Editing an antibody against a Microvirga addiction module protein

The starting design is an antibody Fv of 235 residues, and it has no reliably predicted way of sitting on its target, an addiction module protein from Microvirga. All the structures and binding effects here are model predictions, so experiments might tell a different story.

The target sequence: MPDERSPIPDDDIEAEARAMLRETIERSDWYPTLRREERELLIQRDVDRHWHLTIDEARRRLLQGIRQSRGG

The starting design: VH: QVQLVQSGAEVKKPGSSVKVSCKASGYTDDDDTYNWVRQAPGQGLEYLGIIIPKGGPTNYNEKFKGRVTITADKSTSTAYMELSSLRSEDTAVYYCARGLKDEDNPYDIDFVWGQGTMVTVSS VL: DVVMTQSPLSLPVTLGQPASISCRSSQSLLDDDGNSWLYWFQQRPGQSPRRLIYQASNRSSGVPDRFSGSGSGTDFTLKISRVEAEDVGVYYCMQLLLLPRTFGQGTKLEIK

Predicted starting complex, target first:
């Protein structure tokens, strides 16, 4: 029973999940250095395909941000 | 210093599945990739696919698409490769390897390899 | 997928003589900075592979200077200036520019 479940909007969770996955891909050795246009296309496709996998972590990260700003 | 220890050898029947584990010890970073590679007896290295444990995105060699599944469990620092619908041609040593990107030189990606797991597919 | 083609596939060499292995990619491996994403690996008998060369020409730590890599774009060469007994094994080029990563077929170096 998740009383601690955040009322964070689904759109905010999706945006955070997409940003986190993009950051993860960029920090990894997945596409180390491609031409900027080709890299952007490939990363965008990977994010579109996989972003749902980071939803739980995105929710936790946004919840941590809310707790930080409330109790600081 | 990262070390990779793979699960033990397996003997499988055609049509079954095998799941090989690869446990990382020492330093582990969830952004670093696991790569899976196989080598049939007397043959060359053949790339199967890759996963980033953080987020879990995967990319597979098209030859194995539909039969290979790569997963990672961040809590145990373990990656898995499952190959289904096994055939005798799948008899090989299966390796995992971690790509470790140097912090100061992004062109320098070192690879740490597991010891390999022999999978024999025979009737 | 990027196809990597090695030649020769079998390379018998007399101890102390040079060896040369060619690797060609089906498309350019150059990034925006002009570096080529081509790695060389060595697999000694009964062992897991190890990295010898990264970015076409940079030796990994602990690799003897008798090993050198060269080439750019689509054509690459690994050279061993004087082959030693410990150099026996199979050598693979691997491209890391695009996913899936792909290997050449391997070149088996033997002492004749």
């Amino acid at each position: 029973m998740p009383d601690e479940r955040s009322p964070i909007p689904d759109d905010d969770i999706e945006a955070e999940a997409r940003a986190m996955l993009r950051e993860t891909i960029e920090r990894s050795d997945w596409y180390p250095t491609l031409r900027r246009e080709e890299r952007e296309l490939l990363i965008q496709r990977d994010v579109d395909r996989h972003w749902h996998l980071t939803i739980d972590e995105a929710r936790r990260r946004l919840l941590q941000g809310i707790r930080q700003s409330r109790g600081g | 210093q990262v070390q990779l220890v793979q699960s033990g050898a397996e003997v499988k029947k055609p049509g079954s599945s095998v799941k090989v584990s690869c446990k990382a010890s020492g330093y582990t970073d969830d952004d670093d990739t696991y790569n899976w590679v196989r080598q049939a007896p007397g043959q060359g290295l053949e790339y199967l696919g890759i996963i980033i444990p953080k987020g879990g995105p995967t990319n597979y060699n098209e030859k194995f698409k539909g039969r290979v599944t790569i997963t990672a469990d961040k809590s145990t620092s373990t990656a898995y490769m499952e190959l289904s619908s096994l055939r005798s041609e799948d008899t090989a040593v299966y390796y995992c390897a971690r790509g470790l990107k140097d912090e100061d030189n992004p062109y320098d990606i070192d690879f740490v390899w597991g010891q390999g797991t022999m999978v024999t597919v025979s009737s | 997928d990027v196809v990597m083609t090695q030649s020769p596939l079998s390379l018998p060499v007399t101890l102390g003589q040079p060896a040369s292995i060619s690797c060609r990619s089906s498309q350019s491996l150059l990034d925006d900075d002009g570096n080529s994403w081509l790695y060389w690996f060595q697999q000694r008998p009964g062992q897991s592979p190890r990295r010898l060369i990264y970015q076409a020409s940079n030796r990994s730590s602990g690799v003897p200077d008798r090993f050198s890599g060269s080439g750019s774009g689509t054509d690459f060469t690994l050279k061993i200036s004087r082959v030693e007994a410990e150099d026996v094994g199979v050598y693979y080029c691997m491209q890391l520019l695009l996913l899936p990563r792909t290997f050449g077929q391997g070149t088996k170096l033997e002492i004749k």

Antibody residues carry H: for the heavy chain or L: for the light chain, and residues without a prefix belong to the target. Numbering runs sequentially along each chain. Each mutant is made from, and compared with, the best design so far, called the baseline.

What does H:P53L + L:L96W do to the starting design? The pair is computed to be favorable and becomes the baseline. The antibody now takes up a defined position, with L:W96 in CDR-L3 lying against D29 and hydrogen bonding to its backbone. H:L53 in CDR-H2 makes no consistent contact, but removing a proline could alter the loop, so neither edit can take the credit alone.

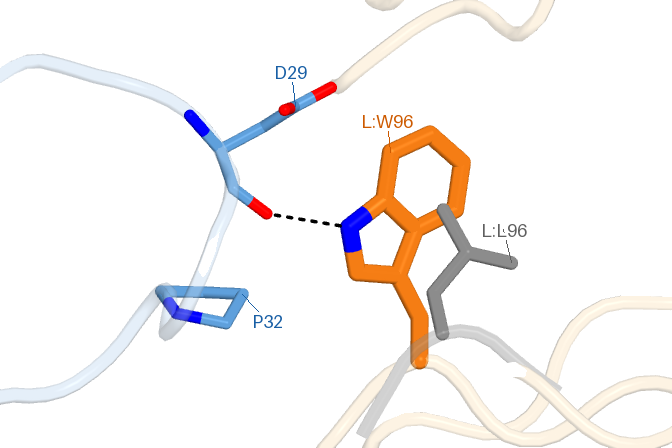
L:L96W near D29 and P32, with the old side chain in gray, the new one in orange and the target's residues in blue. Throughout, dashed lines are the polar contacts of just the one model drawn; some don't hold up in repeat predictions, and the text doesn't count them.

How does L:L98N fare? It is computed to be strongly unfavorable. The CDR-L3 leucine rests against E38, whereas the asparagine mutant has no dependable placement. Leucine may cover the carbon stem of the glutamate in a way that a polar amide cannot.

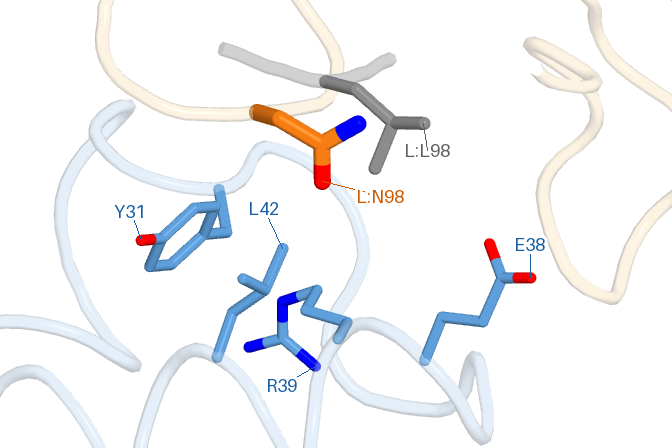
L:L98N with target residues Y31, E38, R39 and L42.

What about H:K54N + H:N59I + L:W37Y? Together these are computed to be very unfavorable. In the baseline, H:K54 sits near the like charge of R27, H:N59 lies against W30, and L:W37 in CDR-L1 meets P32. Removing a repulsion sounds helpful, but the neighbors of W30 and P32 change too, and the mutant's position is too uncertain to reveal the cause.

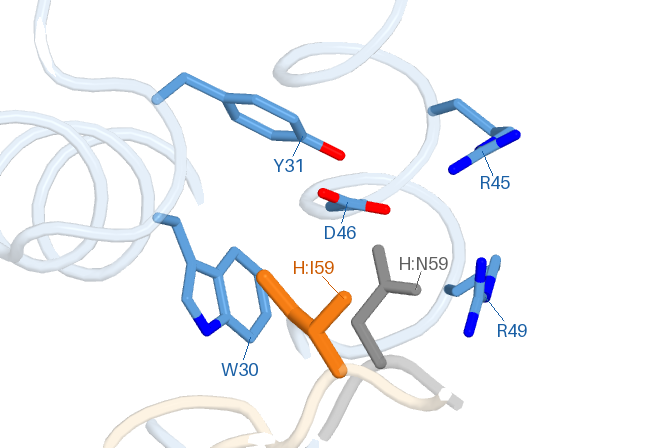
H:N59I, overlaid on the earlier design's pose, with W30, Y31, R45, D46 and R49.

What happens with H:T58S? The edit is computed to be unfavorable, and the antibody loses its clear placement. H:T58 in CDR-H2 hydrogen bonds to target H50 through its backbone, which serine also has, so that contact does not explain the result. Threonine's branched side chain may help hold the loop's shape.

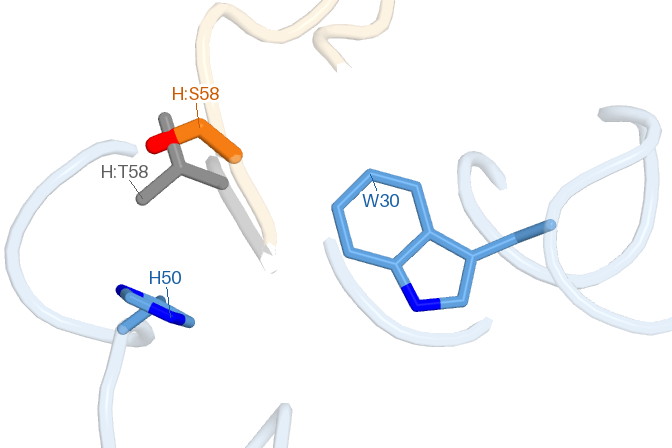
H:T58S beside target residues W30 and H50.

Where does H:N35S + H:I50Y + H:G56E lead? To a mutant computed to be highly unfavorable, with no settled binding position. Beforehand, H:N35 grazes D29, H:I50 presses against W30, and H:G56 just reaches L53. Tyrosine and glutamate both add bulk close to the target, so crowding is plausible, though no single edit can be blamed.

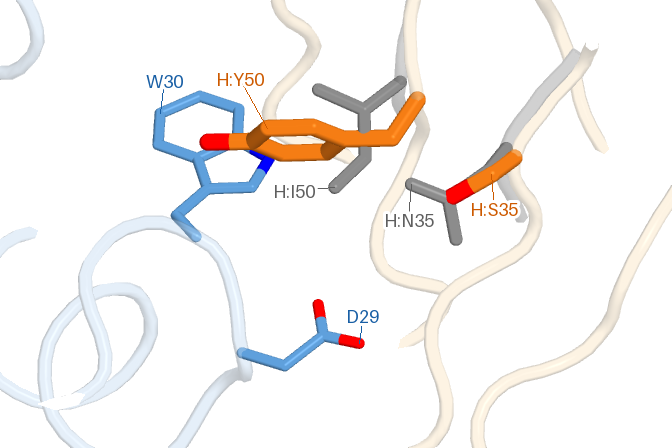
H:I50Y + H:N35S, overlaid on the earlier design's pose, with D29 and W30.

How does H:K54Q + H:K101E + L:L97R compare? This set is computed to be strongly unfavorable. H:K101 in CDR-H3 lies along S28 and D29 and hydrogen bonds to the backbone of R27 and S28, while L:L97 rests on R39. The mutant cannot be placed reliably, but a glutamate near D29 and an arginine near R39 could add more repulsion than H:K54Q removes near R27.

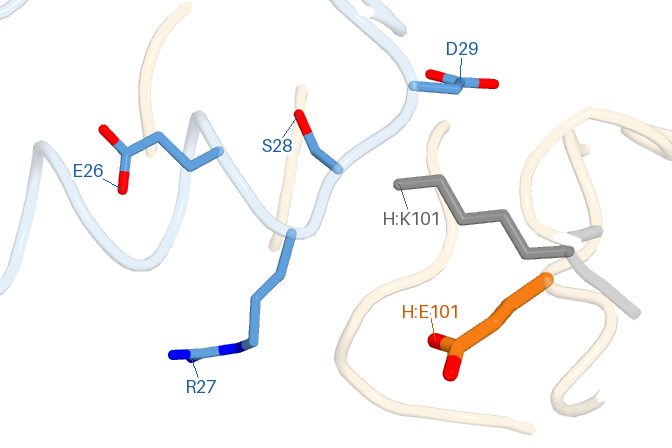
H:K101E, overlaid on the earlier design's pose, with E26, R27, S28 and D29.

What comes of H:G99K + L:L98Q? The combination is computed to be unfavorable and leaves the binding position unclear. H:G99 in CDR-H3 skims D29, and there may be too little room for a lysine, however attractive its charge. The light-chain edit again swaps the leucine against E38 for an amide, which could also account for the loss.

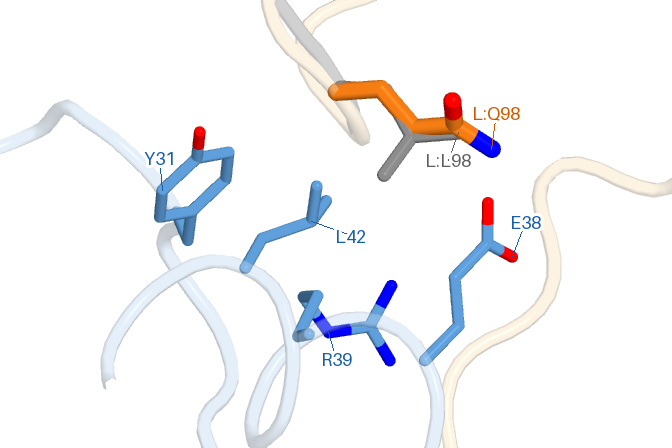
L:L98Q, overlaid on the earlier design's pose, with Y31, E38, R39 and L42.

What is the effect of H:G55Y? It is computed to be strongly favorable, and it joins the baseline. The CDR-H2 glycine only brushes L53, while the tyrosine settles against T24 and T54, helical residues far apart in the target sequence. Its ring probably covers surface that glycine leaves open, enough to outweigh the loss of a hydrogen bond from L:D32 to the R36 backbone.

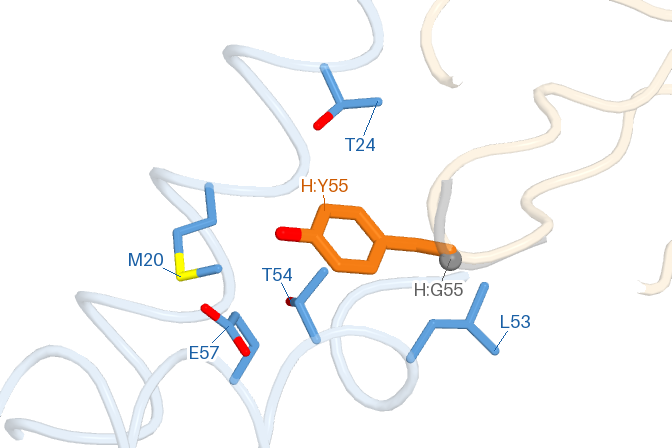
H:G55Y with M20, T24, L53, T54 and E57.

How does L:W96L + L:R101Y turn out? These CDR-L3 edits are computed to be unfavorable. L:W96 contacts D29 and P32 and bonds to the D29 backbone, whereas leucine merely grazes P32. L:R101 forms a salt bridge with D29 and bonds to the backbone of D29 and W30, but tyrosine keeps only the W30 bond. H:T33 and H:I109 also let go of D29. A looser hold on that aspartate is a likely cause, despite a new salt bridge to it from H:K101.

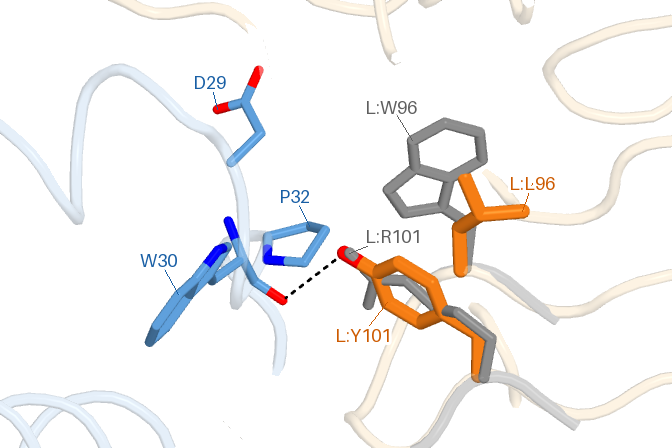
L:R101Y + L:W96L with D29, W30 and P32.

What does H:T33Y bring? A change computed to be unfavorable. Threonine and tyrosine at this CDR-H1 position both touch D29 and hydrogen bond to it. Elsewhere, H:P57 loses contact with W30, and H:K101 trades its bond to the R27 backbone for a salt bridge with D29. The larger ring may keep the local contacts at the price of shifting nearby loops.

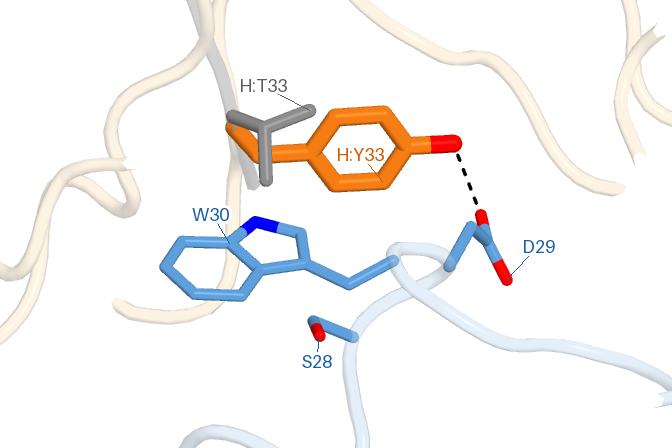
H:T33Y beside S28, D29 and W30.

And H:K101H + L:S28Y + L:D31Q? The result is computed to be about neutral, so the baseline stays. H:H101 loses the lysine's bond to the R27 backbone and only skims D29. In CDR-L1, position 28 has no regular contact either way, while L:Q31 keeps touching target T33, reaches L34 and bonds to the R35 backbone. L:W37 also gains a hydrogen bond to T33. The gains and losses may simply cancel.

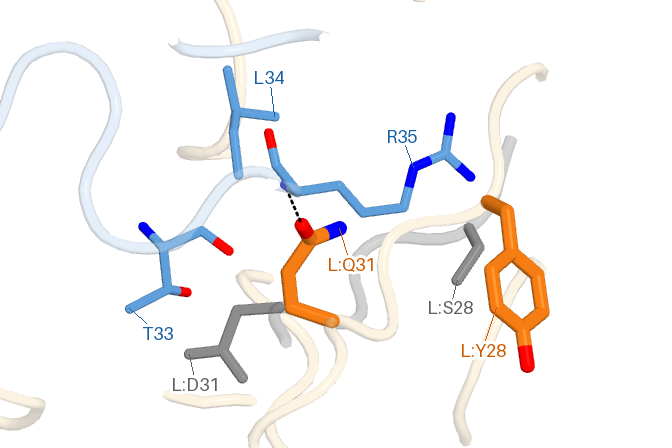
L:D31Q + L:S28Y with target residues T33, L34 and R35.

What follows from H:T33I + L:W96Y? This mutant is computed to be unfavorable. Isoleucine touches S28, D29 and W30 but cannot make threonine's hydrogen bond to D29. L:Y96 bonds to the D29 side chain in place of its backbone and gives up tryptophan's contact with P32. Either edit could be responsible, and the wider reach of isoleucine is evidently not enough.

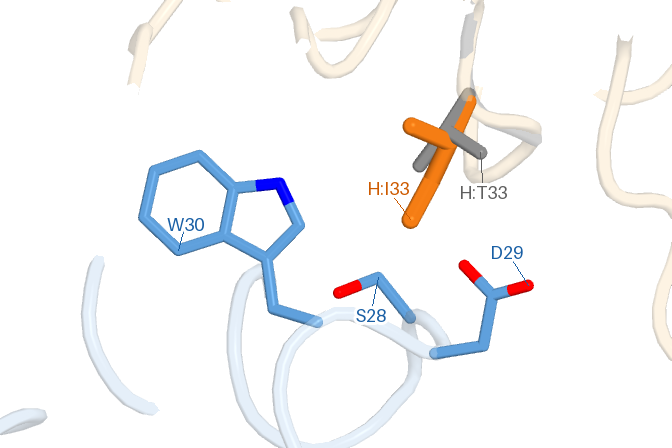
H:T33I beside S28, D29 and W30.

How does the design respond to H:I52Q? Glutamine here is computed to be unfavorable. The CDR-H2 isoleucine nestles among T24, I25, S28 and W30, and its replacement keeps only T24 and W30. A branched, nonpolar side chain seems to fill this spot better than a flexible, polar one.

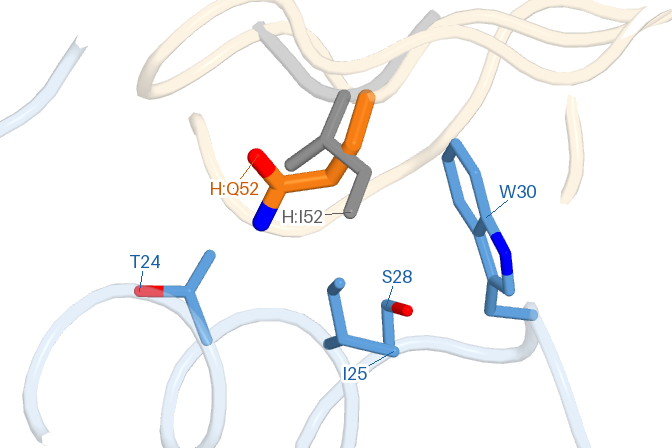
H:I52Q among T24, I25, S28 and W30.

What about H:Y55L + H:K101W? The pair is computed to be highly unfavorable, and no clear binding arrangement remains. It removes both the ring lying on T24 and T54 and the lysine that bonds to the R27 backbone. Leucine may cover too little surface, or tryptophan may be too bulky for its site.

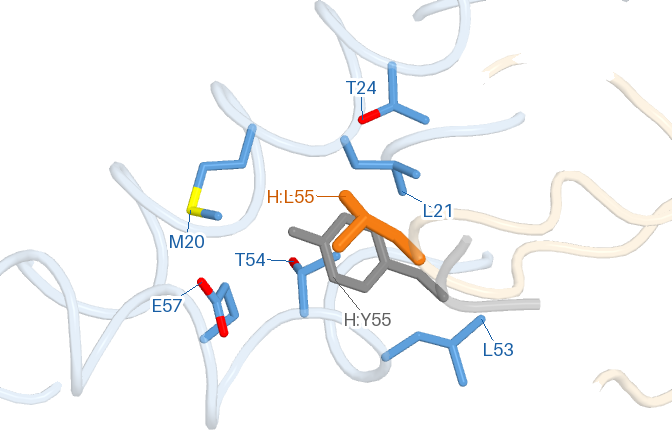
H:Y55L with M20, L21, T24, L53, T54 and E57.

How does H:Y55E + H:T58H fare? It is computed to be very unfavorable, with the antibody's position again in doubt. Glutamate puts a charge where the ring meets T24 and T54, and histidine replaces the threonine whose backbone bonds to target H50. Single edits have already shown that both positions matter, so either could contribute.

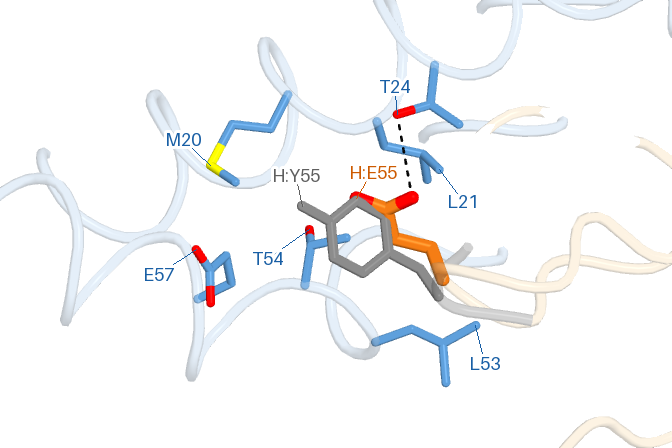
H:Y55E with M20, L21, T24, L53, T54 and E57.

What happens with H:I52H? Histidine is computed to be unfavorable. Like glutamine, it holds on to T24 and W30 and loses I25 and S28, and a new hydrogen bond from H:N59 to D46 does not make up the difference. The repeated pattern suggests that isoleucine's shape and nonpolar surface suit this site.

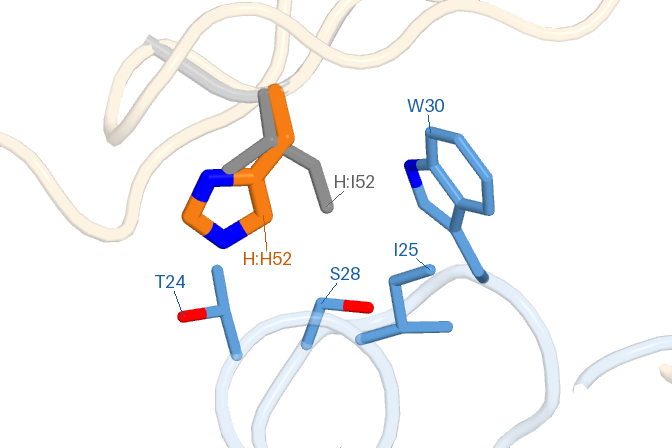
H:I52H among T24, I25, S28 and W30.

Where does H:D30E + L:S60D + L:W96L lead? The set is computed to be favorable, and all three edits enter the baseline. Neither the CDR-H1 nor the CDR-L2 position has a lasting target contact, before or after. The restored L:L96 gives up tryptophan's contacts with D29 and P32 and only brushes W30. L:D32 regains its bond to the R36 backbone, while L:R101 loses its bond to the W30 backbone. These contacts do not readily explain the gain, but they show that the tryptophan is dispensable in this setting.

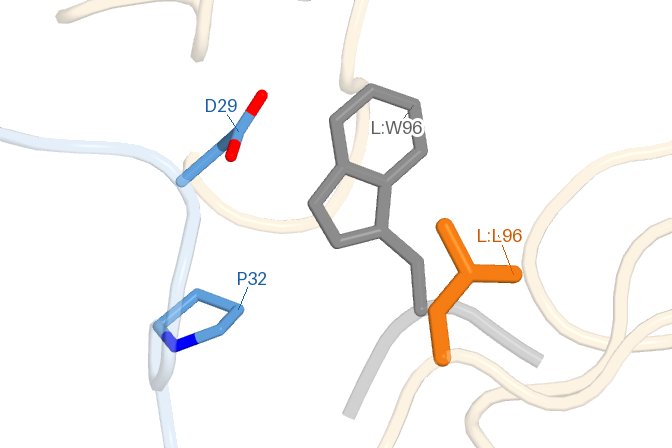
L:W96L near D29 and P32.

What does H:L53P + H:G99A + H:D108N do? It is computed to be unfavorable and is not kept. H:A99 skims D29 just as glycine does, and the other two positions make no regular contact in either form. The contacts offer no explanation, though changes involving proline and glycine could affect loop shape.

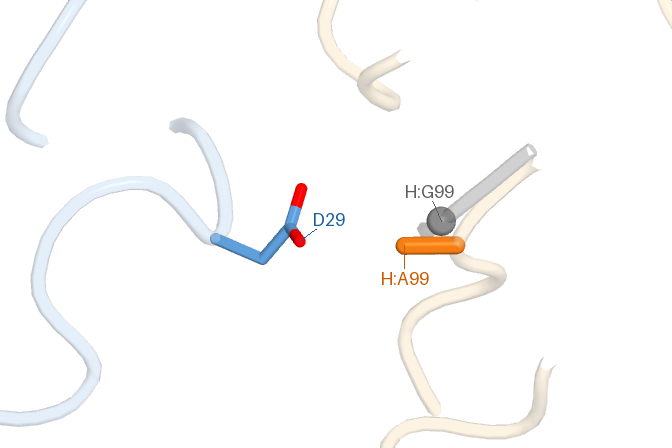
H:G99A beside D29.

The best design overall carries H:D30E + H:P53L + H:G55Y + L:S60D, with L:L96 back as it began. Its predicted binding is far more favorable than that of the starting design, although confidence in the modelled interface is only moderate.

The final design: VH: QVQLVQSGAEVKKPGSSVKVSCKASGYTDEDDTYNWVRQAPGQGLEYLGIIILKYGPTNYNEKFKGRVTITADKSTSTAYMELSSLRSEDTAVYYCARGLKDEDNPYDIDFVWGQGTMVTVSS VL: DVVMTQSPLSLPVTLGQPASISCRSSQSLLDDDGNSWLYWFQQRPGQSPRRLIYQASNRDSGVPDRFSGSGSGTDFTLKISRVEAEDVGVYYCMQLLLLPRTFGQGTKLEIK

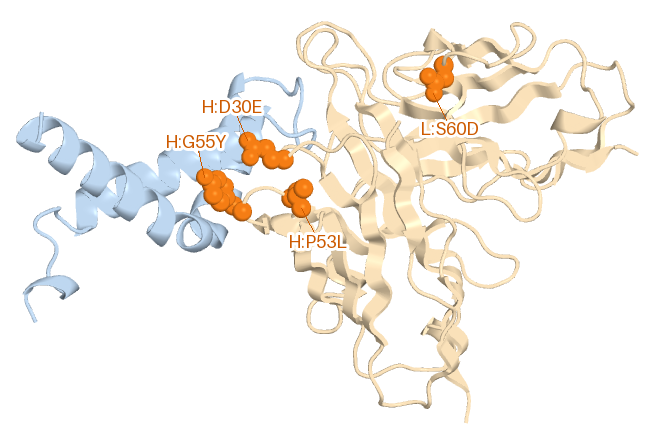
The whole final complex, with the target in pale blue, the binder in pale orange and the side chains that differ from the start as orange spheres.

Against this target, the predictions favor a binder that surrounds the loop from S28 to T33 and covers the helices beside it. CDR-H2 supplies much of the close packing. The clearest gain is the aromatic H:Y55, which in the final design lies against M20, T24 and T54. The branched, nonpolar H:I52 fits among T24, I25, S28 and W30, while H:I50, H:N59 and L:L99 also meet W30. H:P57 rests on target L21, H50 and L53, and H:T58, preferred over serine, bonds through its backbone to R49 and H50.

Around D29, the predictions favor hydrogen bond donors and positive charge: a small hydroxyl side chain at H:T33, a salt bridge from L:R101, and H:K101 reaching the backbone of E26 and S28, with H:I109 resting alongside. Further out, H:D31 pairs with R27, and L:W37, L:D31 and L:D32 follow the target from P32 to R36, although no single edit tests these contacts.

The predictions argue against polar replacements for H:I52 or L:L98 and against a large ring at H:T33. More tentatively, since the evidence comes from combined edits, they discourage replacing H:Y55 or L:R101, crowding W30, and placing like charges beside D29 or R39. An added hydrogen bond or salt bridge is no guarantee of better predicted binding, especially when close packing is lost in exchange.